The target is a TNase-like domain-containing protein from Nitrobacteraceae, possibly just one domain of it, with this sequence: MKSLGGVVLALMLAFCSGSLRAEPITAAEITVVDGDTIDARGQRYRMIGYDTPEVATPRRKVGSDERAVALLAKERLAELLHSGALDLAEVPCSCSKSALSKGTCNHGRKCAILSLDGKNVGATLISEELAVPYVCSATRCPPMPNWQRILEQQMKAH

Its binding site combines a helix, neighbouring strands and a long loop. A 90-residue minibinder faces this site and starts as: MRVEIKELTDEDLKKLGLMILEIQGKLLEVYKLNKDIKPSDIKFGYFQNKDGKAYNLEIEKNEEKLKNNKEAVEKVDKIIKEAIEKFKKQ

This is the structural model for those sequences.
């Protein structure tokens, strides 16, 4: 019957997986990889808007102070997952147009906003000095964070 | 649009970052309600000038794709304007 094909197509349209939607999510569905990276529902997400220190990276040695704060940021994010209502929205990554078109943005990871009670979880991490803001505009990016320098300057401020 | 902010302290940079995350979250609500608008049609972020002395908040809208969404564009403009005014009063 010709109408059966139309019904199947309408059902596929009702599942608009390509639409940007903040969807409720539970802490049990999330694995915290580090302070700005999670695995959720079979996908790794770089959370946009902020940067946390590195536990390890292949490009340089990570100092002990940076690694310690990276682990605190990871642990703090894990704690936040249990403190309120979570929503996850897949969003385009915050990269230059060139990186987006080449598929090199965030090393091919997808990007998301994780919200806690309607606020980006990165706001708490920034307020607690476990993260810094990082958002590229359409044309340019902020300076790449230098966590060794940032942490040295934070220690001197006290 | 570009808004230049000169001589930020580290505390001001933190406040700038928090403002940007607030705008980002509010824009997400606009996208949910307006399926014809994609985040690629409205981009914002910040960068530091080459001389290191100023930051710029930059907002770019794809006016051609947004012609049929005037109410949504007005809401975006209001969100950004109110956030910038709030930041400057601090």

The binder's first helix lies against target residues including Ile113, Asn120, Ala123 and Ile126, while its second and third strands meet the target loop from Pro133 to Pro143. All structures and binding effects here, however plausible, are computed rather than measured. Each candidate makes one substitution in the template, the best design so far, and is compared with it.

How does K43Q rate as a change to the binder? Harmful to binding, the prediction says. Lys43, on the binder's second strand, rests against target Ala138, whereas glutamine hardly reaches it. Lysine's longer hydrocarbon stem probably covers the alanine better, and the template keeps it.

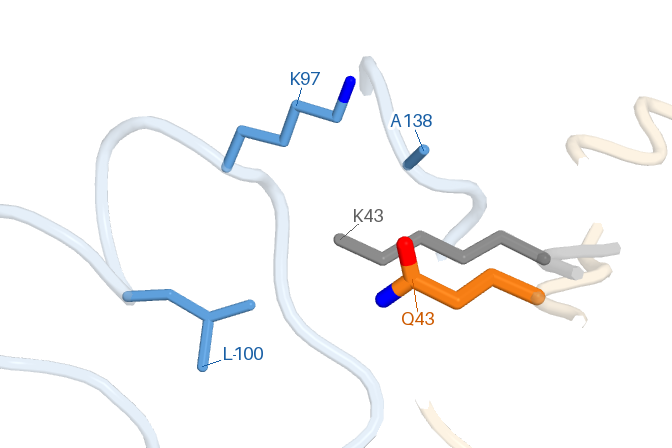
K43Q is shown with the old side chain in gray, the new one in orange, and target Lys97, Leu100 and Ala138 in blue. Only one of the repeated predictions is pictured each time, with dashes for its possible hydrogen bonds; the text follows the consensus of the predictions, so the two can differ.

Is binding to the target preserved in the F47G candidate? No, it is predicted to fall sharply. Phe47, also on the binder's second strand, lies against target Arg140, and aromatic rings make good partners for arginine. The glycine candidate has no reliable pose, so losing that surface and loosening the strand are only possible causes.

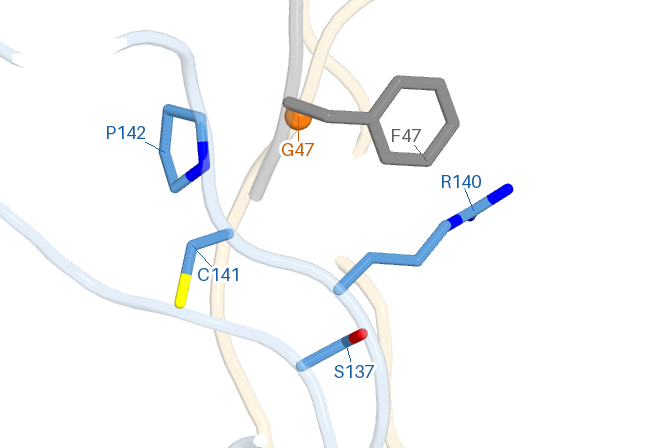
F47G appears beside target Ser137, Arg140, Cys141 and Pro142.

If we introduce E58D, should we expect the binder to improve? No, expect a decline. From the binder's third strand, Glu58 touches and hydrogen-bonds to target Ser137 and Thr139. Aspartate has the same charge but is one carbon shorter and makes no lasting contact, which suggests that reach matters.

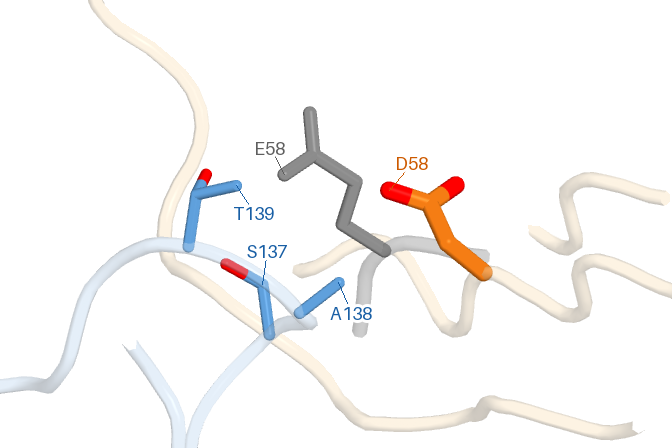
E58D is drawn with target Ser137, Ala138 and Thr139.

Does Q24R strengthen binding to the target? No, predicted binding gets much weaker. Gln24, in the binder's first helix, fits against target Ile48 and Ile113 and hydrogen-bonds to Asn120. The arginine candidate cannot be placed with confidence, but a longer, charged side chain plausibly suits this partly hydrophobic spot poorly.

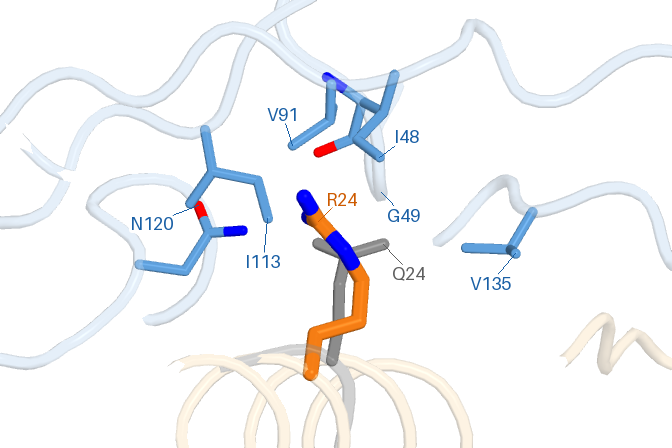
Q24R is laid onto the template's pose, among target Ile48, Gly49, Val91, Ile113, Asn120 and Val135.

Should we expect I20D to leave binding intact, or change it? Expect a large change for the worse. Ile20, in the binder's first helix, makes a hydrophobic contact with target Val135. Aspartate still touches the valine, but the pose shifts and binder Tyr46 loses its hydrogen bond to the backbone of target Pro133. Placing a charge against a nonpolar surface is the likely cost.

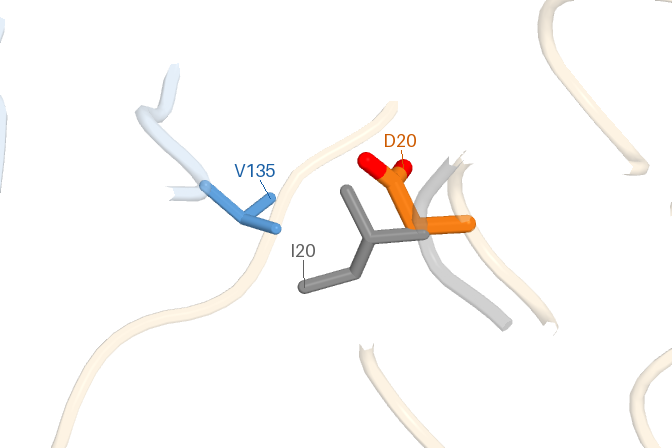
I20D is shown next to target Val135.

Could Q48L weaken the interaction with the target? Yes, it is predicted to do so. Gln48, on the binder's second strand, leans on target Pro143, while leucine finds no steady partner and the binder shifts position. Extra hydrophobicity apparently cannot replace glutamine's fit. The starting design remains the template.

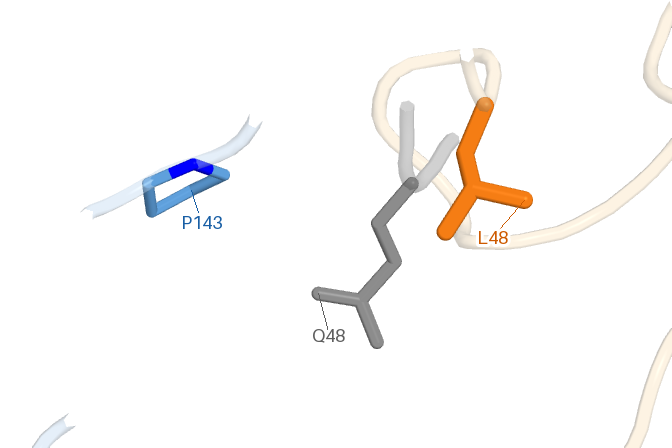
Q48L appears with target Pro143.

How does L28Q rate as a modification? Most likely neutral for predicted binding. Leu28, in the binder's first helix, sits against target Ala89 and Ile113, whereas glutamine only grazes Ala22 and Ser115. New contacts from binder Lys35, Pro39 and Ser40 to target Arg21, Val91 and Pro92, respectively, may compensate. The template keeps leucine.

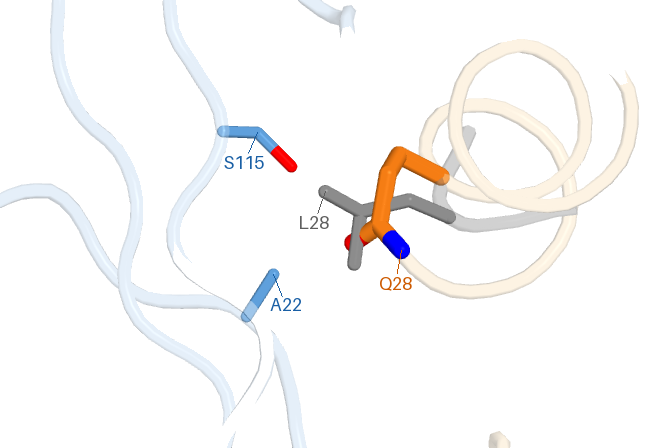
L28Q is shown near target Ala22 and Ser115, with the old binder laid onto the new pose.

Is binding preserved in the L18I candidate? No, modelled binding is greatly reduced. Leu18, in the binder's first helix, touches both Ala123 and Ile126 on the target helix, but isoleucine keeps only Ala123. Although the two side chains are the same size, isoleucine branches closer to the backbone, so shape seems to count here.

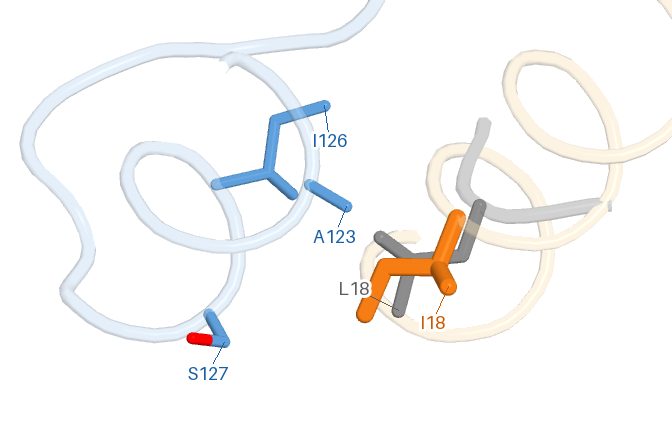
L18I is drawn beside target Ala123, Ile126 and Ser127.

If we introduce N56I, should the binder improve? Yes, improvement is expected. Neither asparagine nor isoleucine at this third-strand position holds a contact with the target. Elsewhere, binder Leu13 now meets target Pro133, and binder Leu21 meets target Ile126. Isoleucine favors strands and may steady the binder's sheet, an indirect effect that the contacts cannot confirm. This candidate becomes the template.

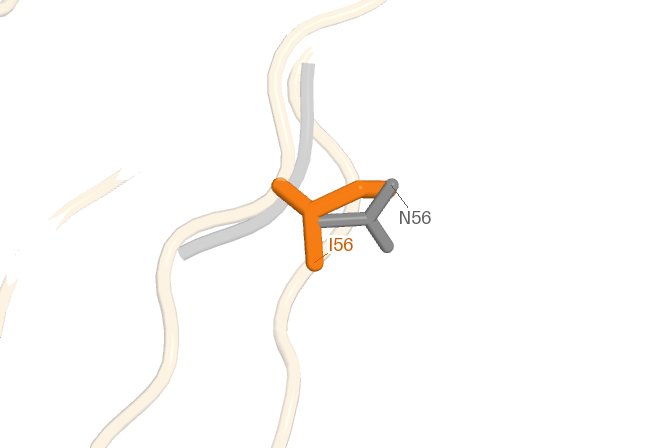
N56I is shown with no target residue close enough to draw.

Does F47G strengthen binding now that the template carries Ile56? No, predicted binding gets weaker. Here binder Phe47 rests on target Arg140 and Cys141, while glycine only skims them and Pro142. Binder Ile56 picks up Arg140 and binder Tyr55 reaches target Pro143, which may explain why the decline is milder than before.

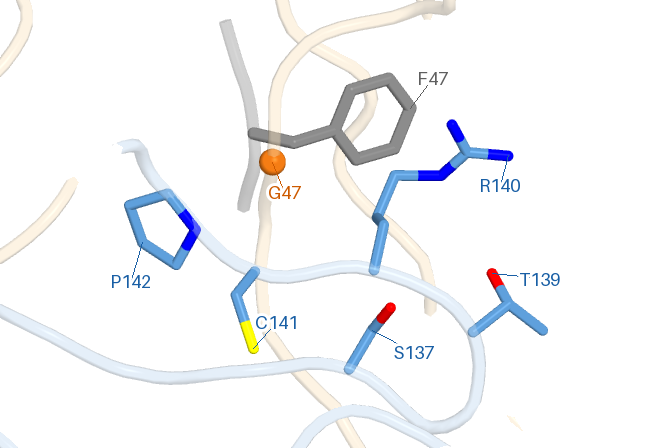
F47G appears with target Ser137, Thr139, Arg140, Cys141 and Pro142.

Should we expect E58S to leave binding intact, or change it? Change it, and much for the worse in the prediction. In this template, binder Glu58 hydrogen-bonds to target Ser137 and Thr139, including the latter's backbone. Serine keeps none of these bonds. It is polar but presumably too short to span the gap, as with aspartate.

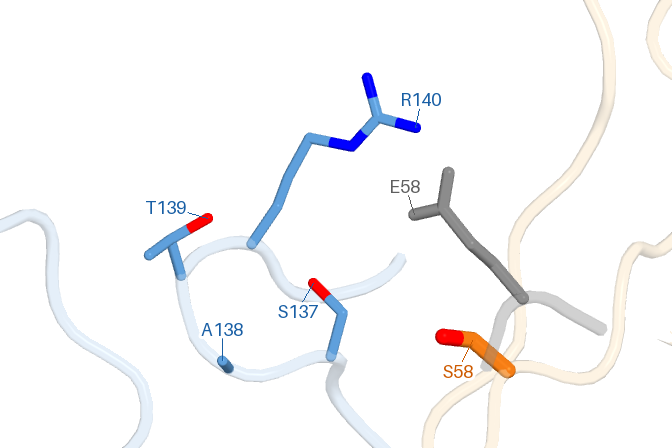
E58S is drawn with target Ser137, Ala138, Thr139 and Arg140.

Could S40E weaken the interaction? Yes, a large loss is predicted. Ser40, in a binder loop, just brushes target Pro92, and glutamate makes fuller contact with it. However, binder Leu13, Lys14 and Leu21 lose their respective contacts with target Pro133, Glu129 and Ile126. A charge beside the nonpolar proline may be unfavorable, though the contacts do not clearly explain so large a drop.

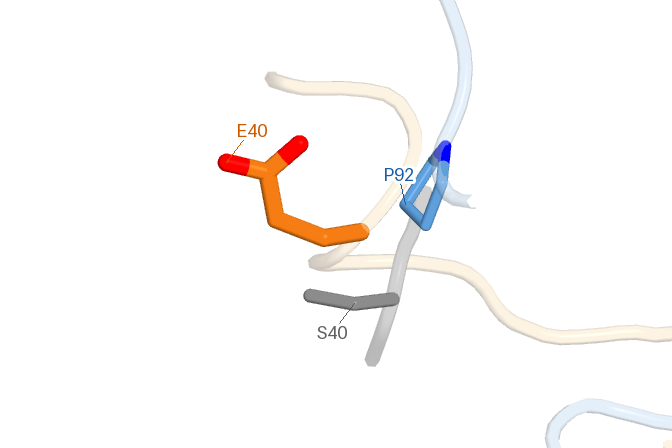
S40E is shown beside target Pro92.

How does P39Q rate as a change to binding? Neutral, by the prediction. Pro39, in the same binder loop, touches target Pro92, and glutamine touches both Val91 and Pro92. The position seems to accept either side chain, and the added contact brings no clear gain, so proline stays.

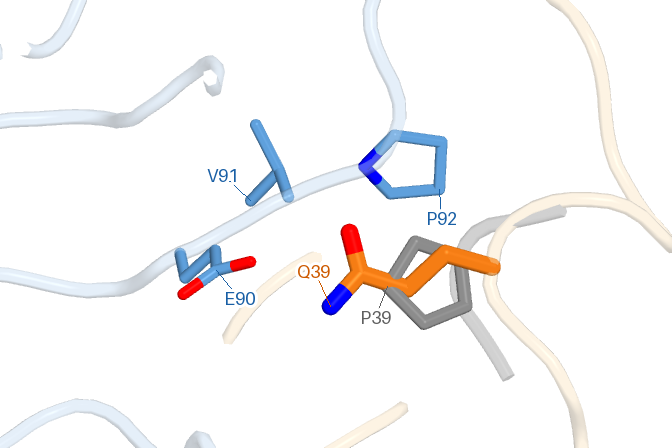
P39Q appears near target Glu90, Val91 and Pro92.

Is binding preserved in the F44I candidate? It is predicted to be preserved and improved. Phe44, on the binder's second strand, lightly touches target Val135, Cys136 and Ser137, and isoleucine grazes just the first two. The contacts do not explain the gain, and the three lost with S40E disappear here too. A compact, strand-favoring residue may simply seat the sheet better. This candidate, carrying Ile44 and Ile56, becomes the template.

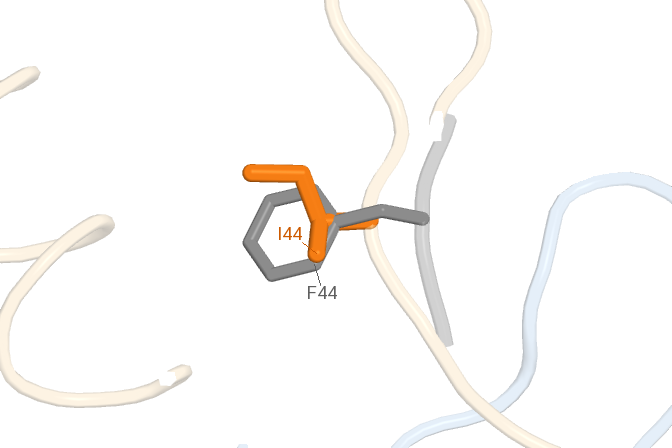
F44I is shown without target residues, as none is near enough to draw.

If we introduce E58A, should we expect an improvement? No, expect a steep decline. Alanine cannot form the hydrogen bonds that binder Glu58 makes to target Ser137 and Thr139, and it retains only a faint touch on Ser137. Binder Glu60 also loses contact with target Ala138. Together, the aspartate, serine and alanine candidates point to a need for a long hydrogen-bond acceptor.

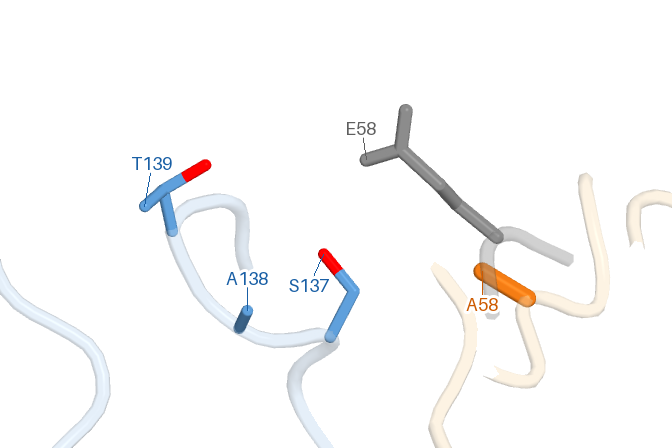
E58A is drawn beside target Ser137, Ala138 and Thr139.

Does I44Y strengthen binding to the target? No, computed binding becomes far weaker. Binder Ile44 grazes target Val135 and Cys136, and tyrosine makes equally light contact with Ile113 and Cys136. Meanwhile, binder Glu58 loses its hydrogen bonds to target Thr139 and its close fit against Ser137. The bulky ring may disturb how the sheet meets the loop, which would also fit isoleucine's advantage over phenylalanine.

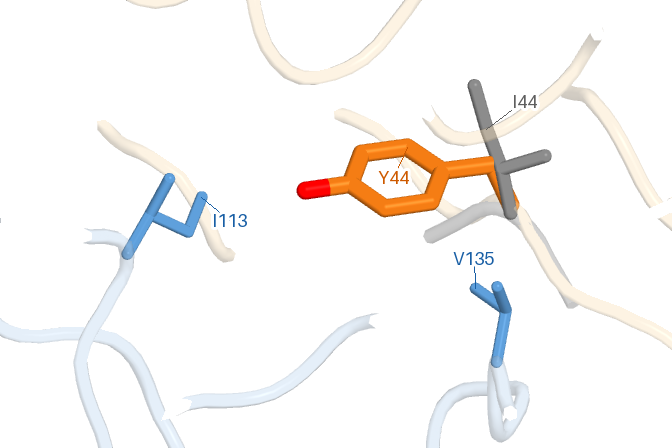
I44Y appears with target Ile113 and Val135.

Should we expect K70P to leave binding intact, or change it? Expect it to stay intact. Position 70 is in the binder's third helix, where neither lysine nor proline has a steady target contact. Proline often disrupts helices, but any distortion here seems not to reach the interface. The template keeps lysine.

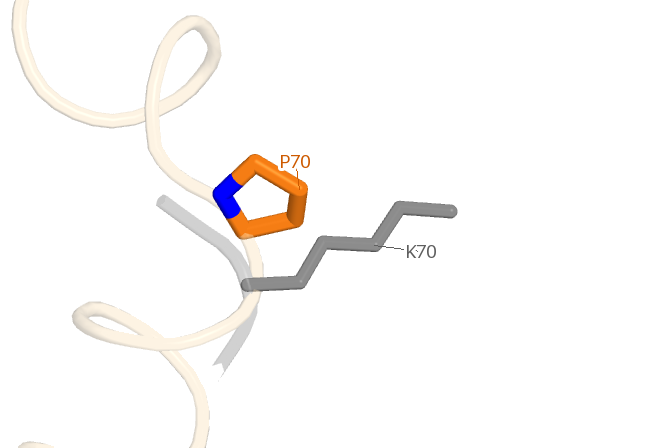
K70P is shown with no target residue within drawing distance.

Could D10S weaken the interaction with the target? That is unlikely, as predicted binding stays similar. Asp10, in the binder's first helix, only just reaches target Gln153, and serine has no lasting contact. So marginal a contact probably contributes little, and the substitution is not carried forward.

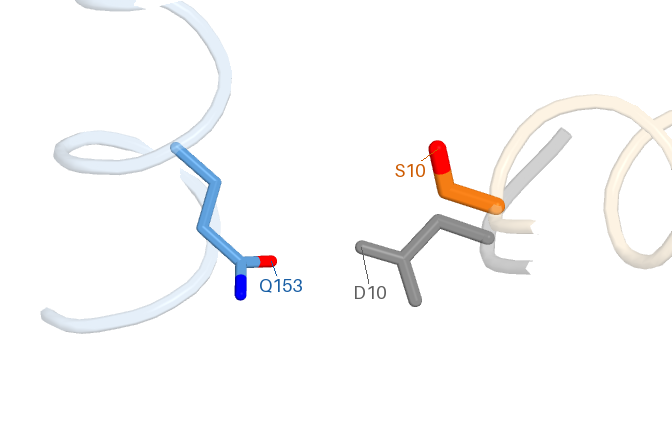
D10S is drawn with target Gln153.

The best design overall combines N56I and F44I. It is predicted to bind far better than the starting design, with a confidently modelled interface.

Its sequence is: MRVEIKELTDEDLKKLGLMILEIQGKLLEVYKLNKDIKPSDIKIGYFQNKDGKAYILEIEKNEEKLKNNKEAVEKVDKIIKEAIEKFKKQ

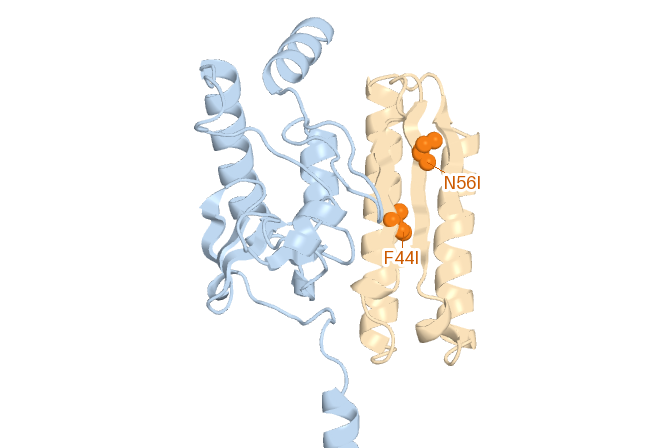
The whole final complex shows the target in pale blue and the binder in pale orange, with the side chains from F44I and N56I as orange spheres.

Against this target, the predictions favor a binder helix with a closely fitted, mostly nonpolar face. Binder Leu18 covers target Ala123 and Ile126, Ile20 meets target Val135, and Leu21 lies against target Gly49, Asn120, Gly122 and Ala123. The neutral amide of binder Gln24 adds a hydrogen bond to target Asn120.

Along the target's long loop, they favor binder strands that supply a ring at 47 for Arg140 and Cys141, lysine at 43 for Ala138, glutamine at 48 for Pro143, and glutamate's full reach at 58 for Ser137 and Thr139. Binder Tyr46 hydrogen-bonds to the target backbone at Pro133 and Val135, although, like Leu21, it is never varied. Isoleucine is favored at binder positions 44 and 56 despite little or no direct contact, perhaps because it supports the sheet.

On the binder, the predictions argue against aspartate at 20, arginine at 24 and glutamate at 40, all of which add charge near nonpolar target residues. They also disfavor isoleucine at 18, an aromatic ring at 44, glycine at 47 and a shorter side chain at 58. Positions 10, 28, 39 and 70 tolerate the substitutions tried, with no clear predicted gain.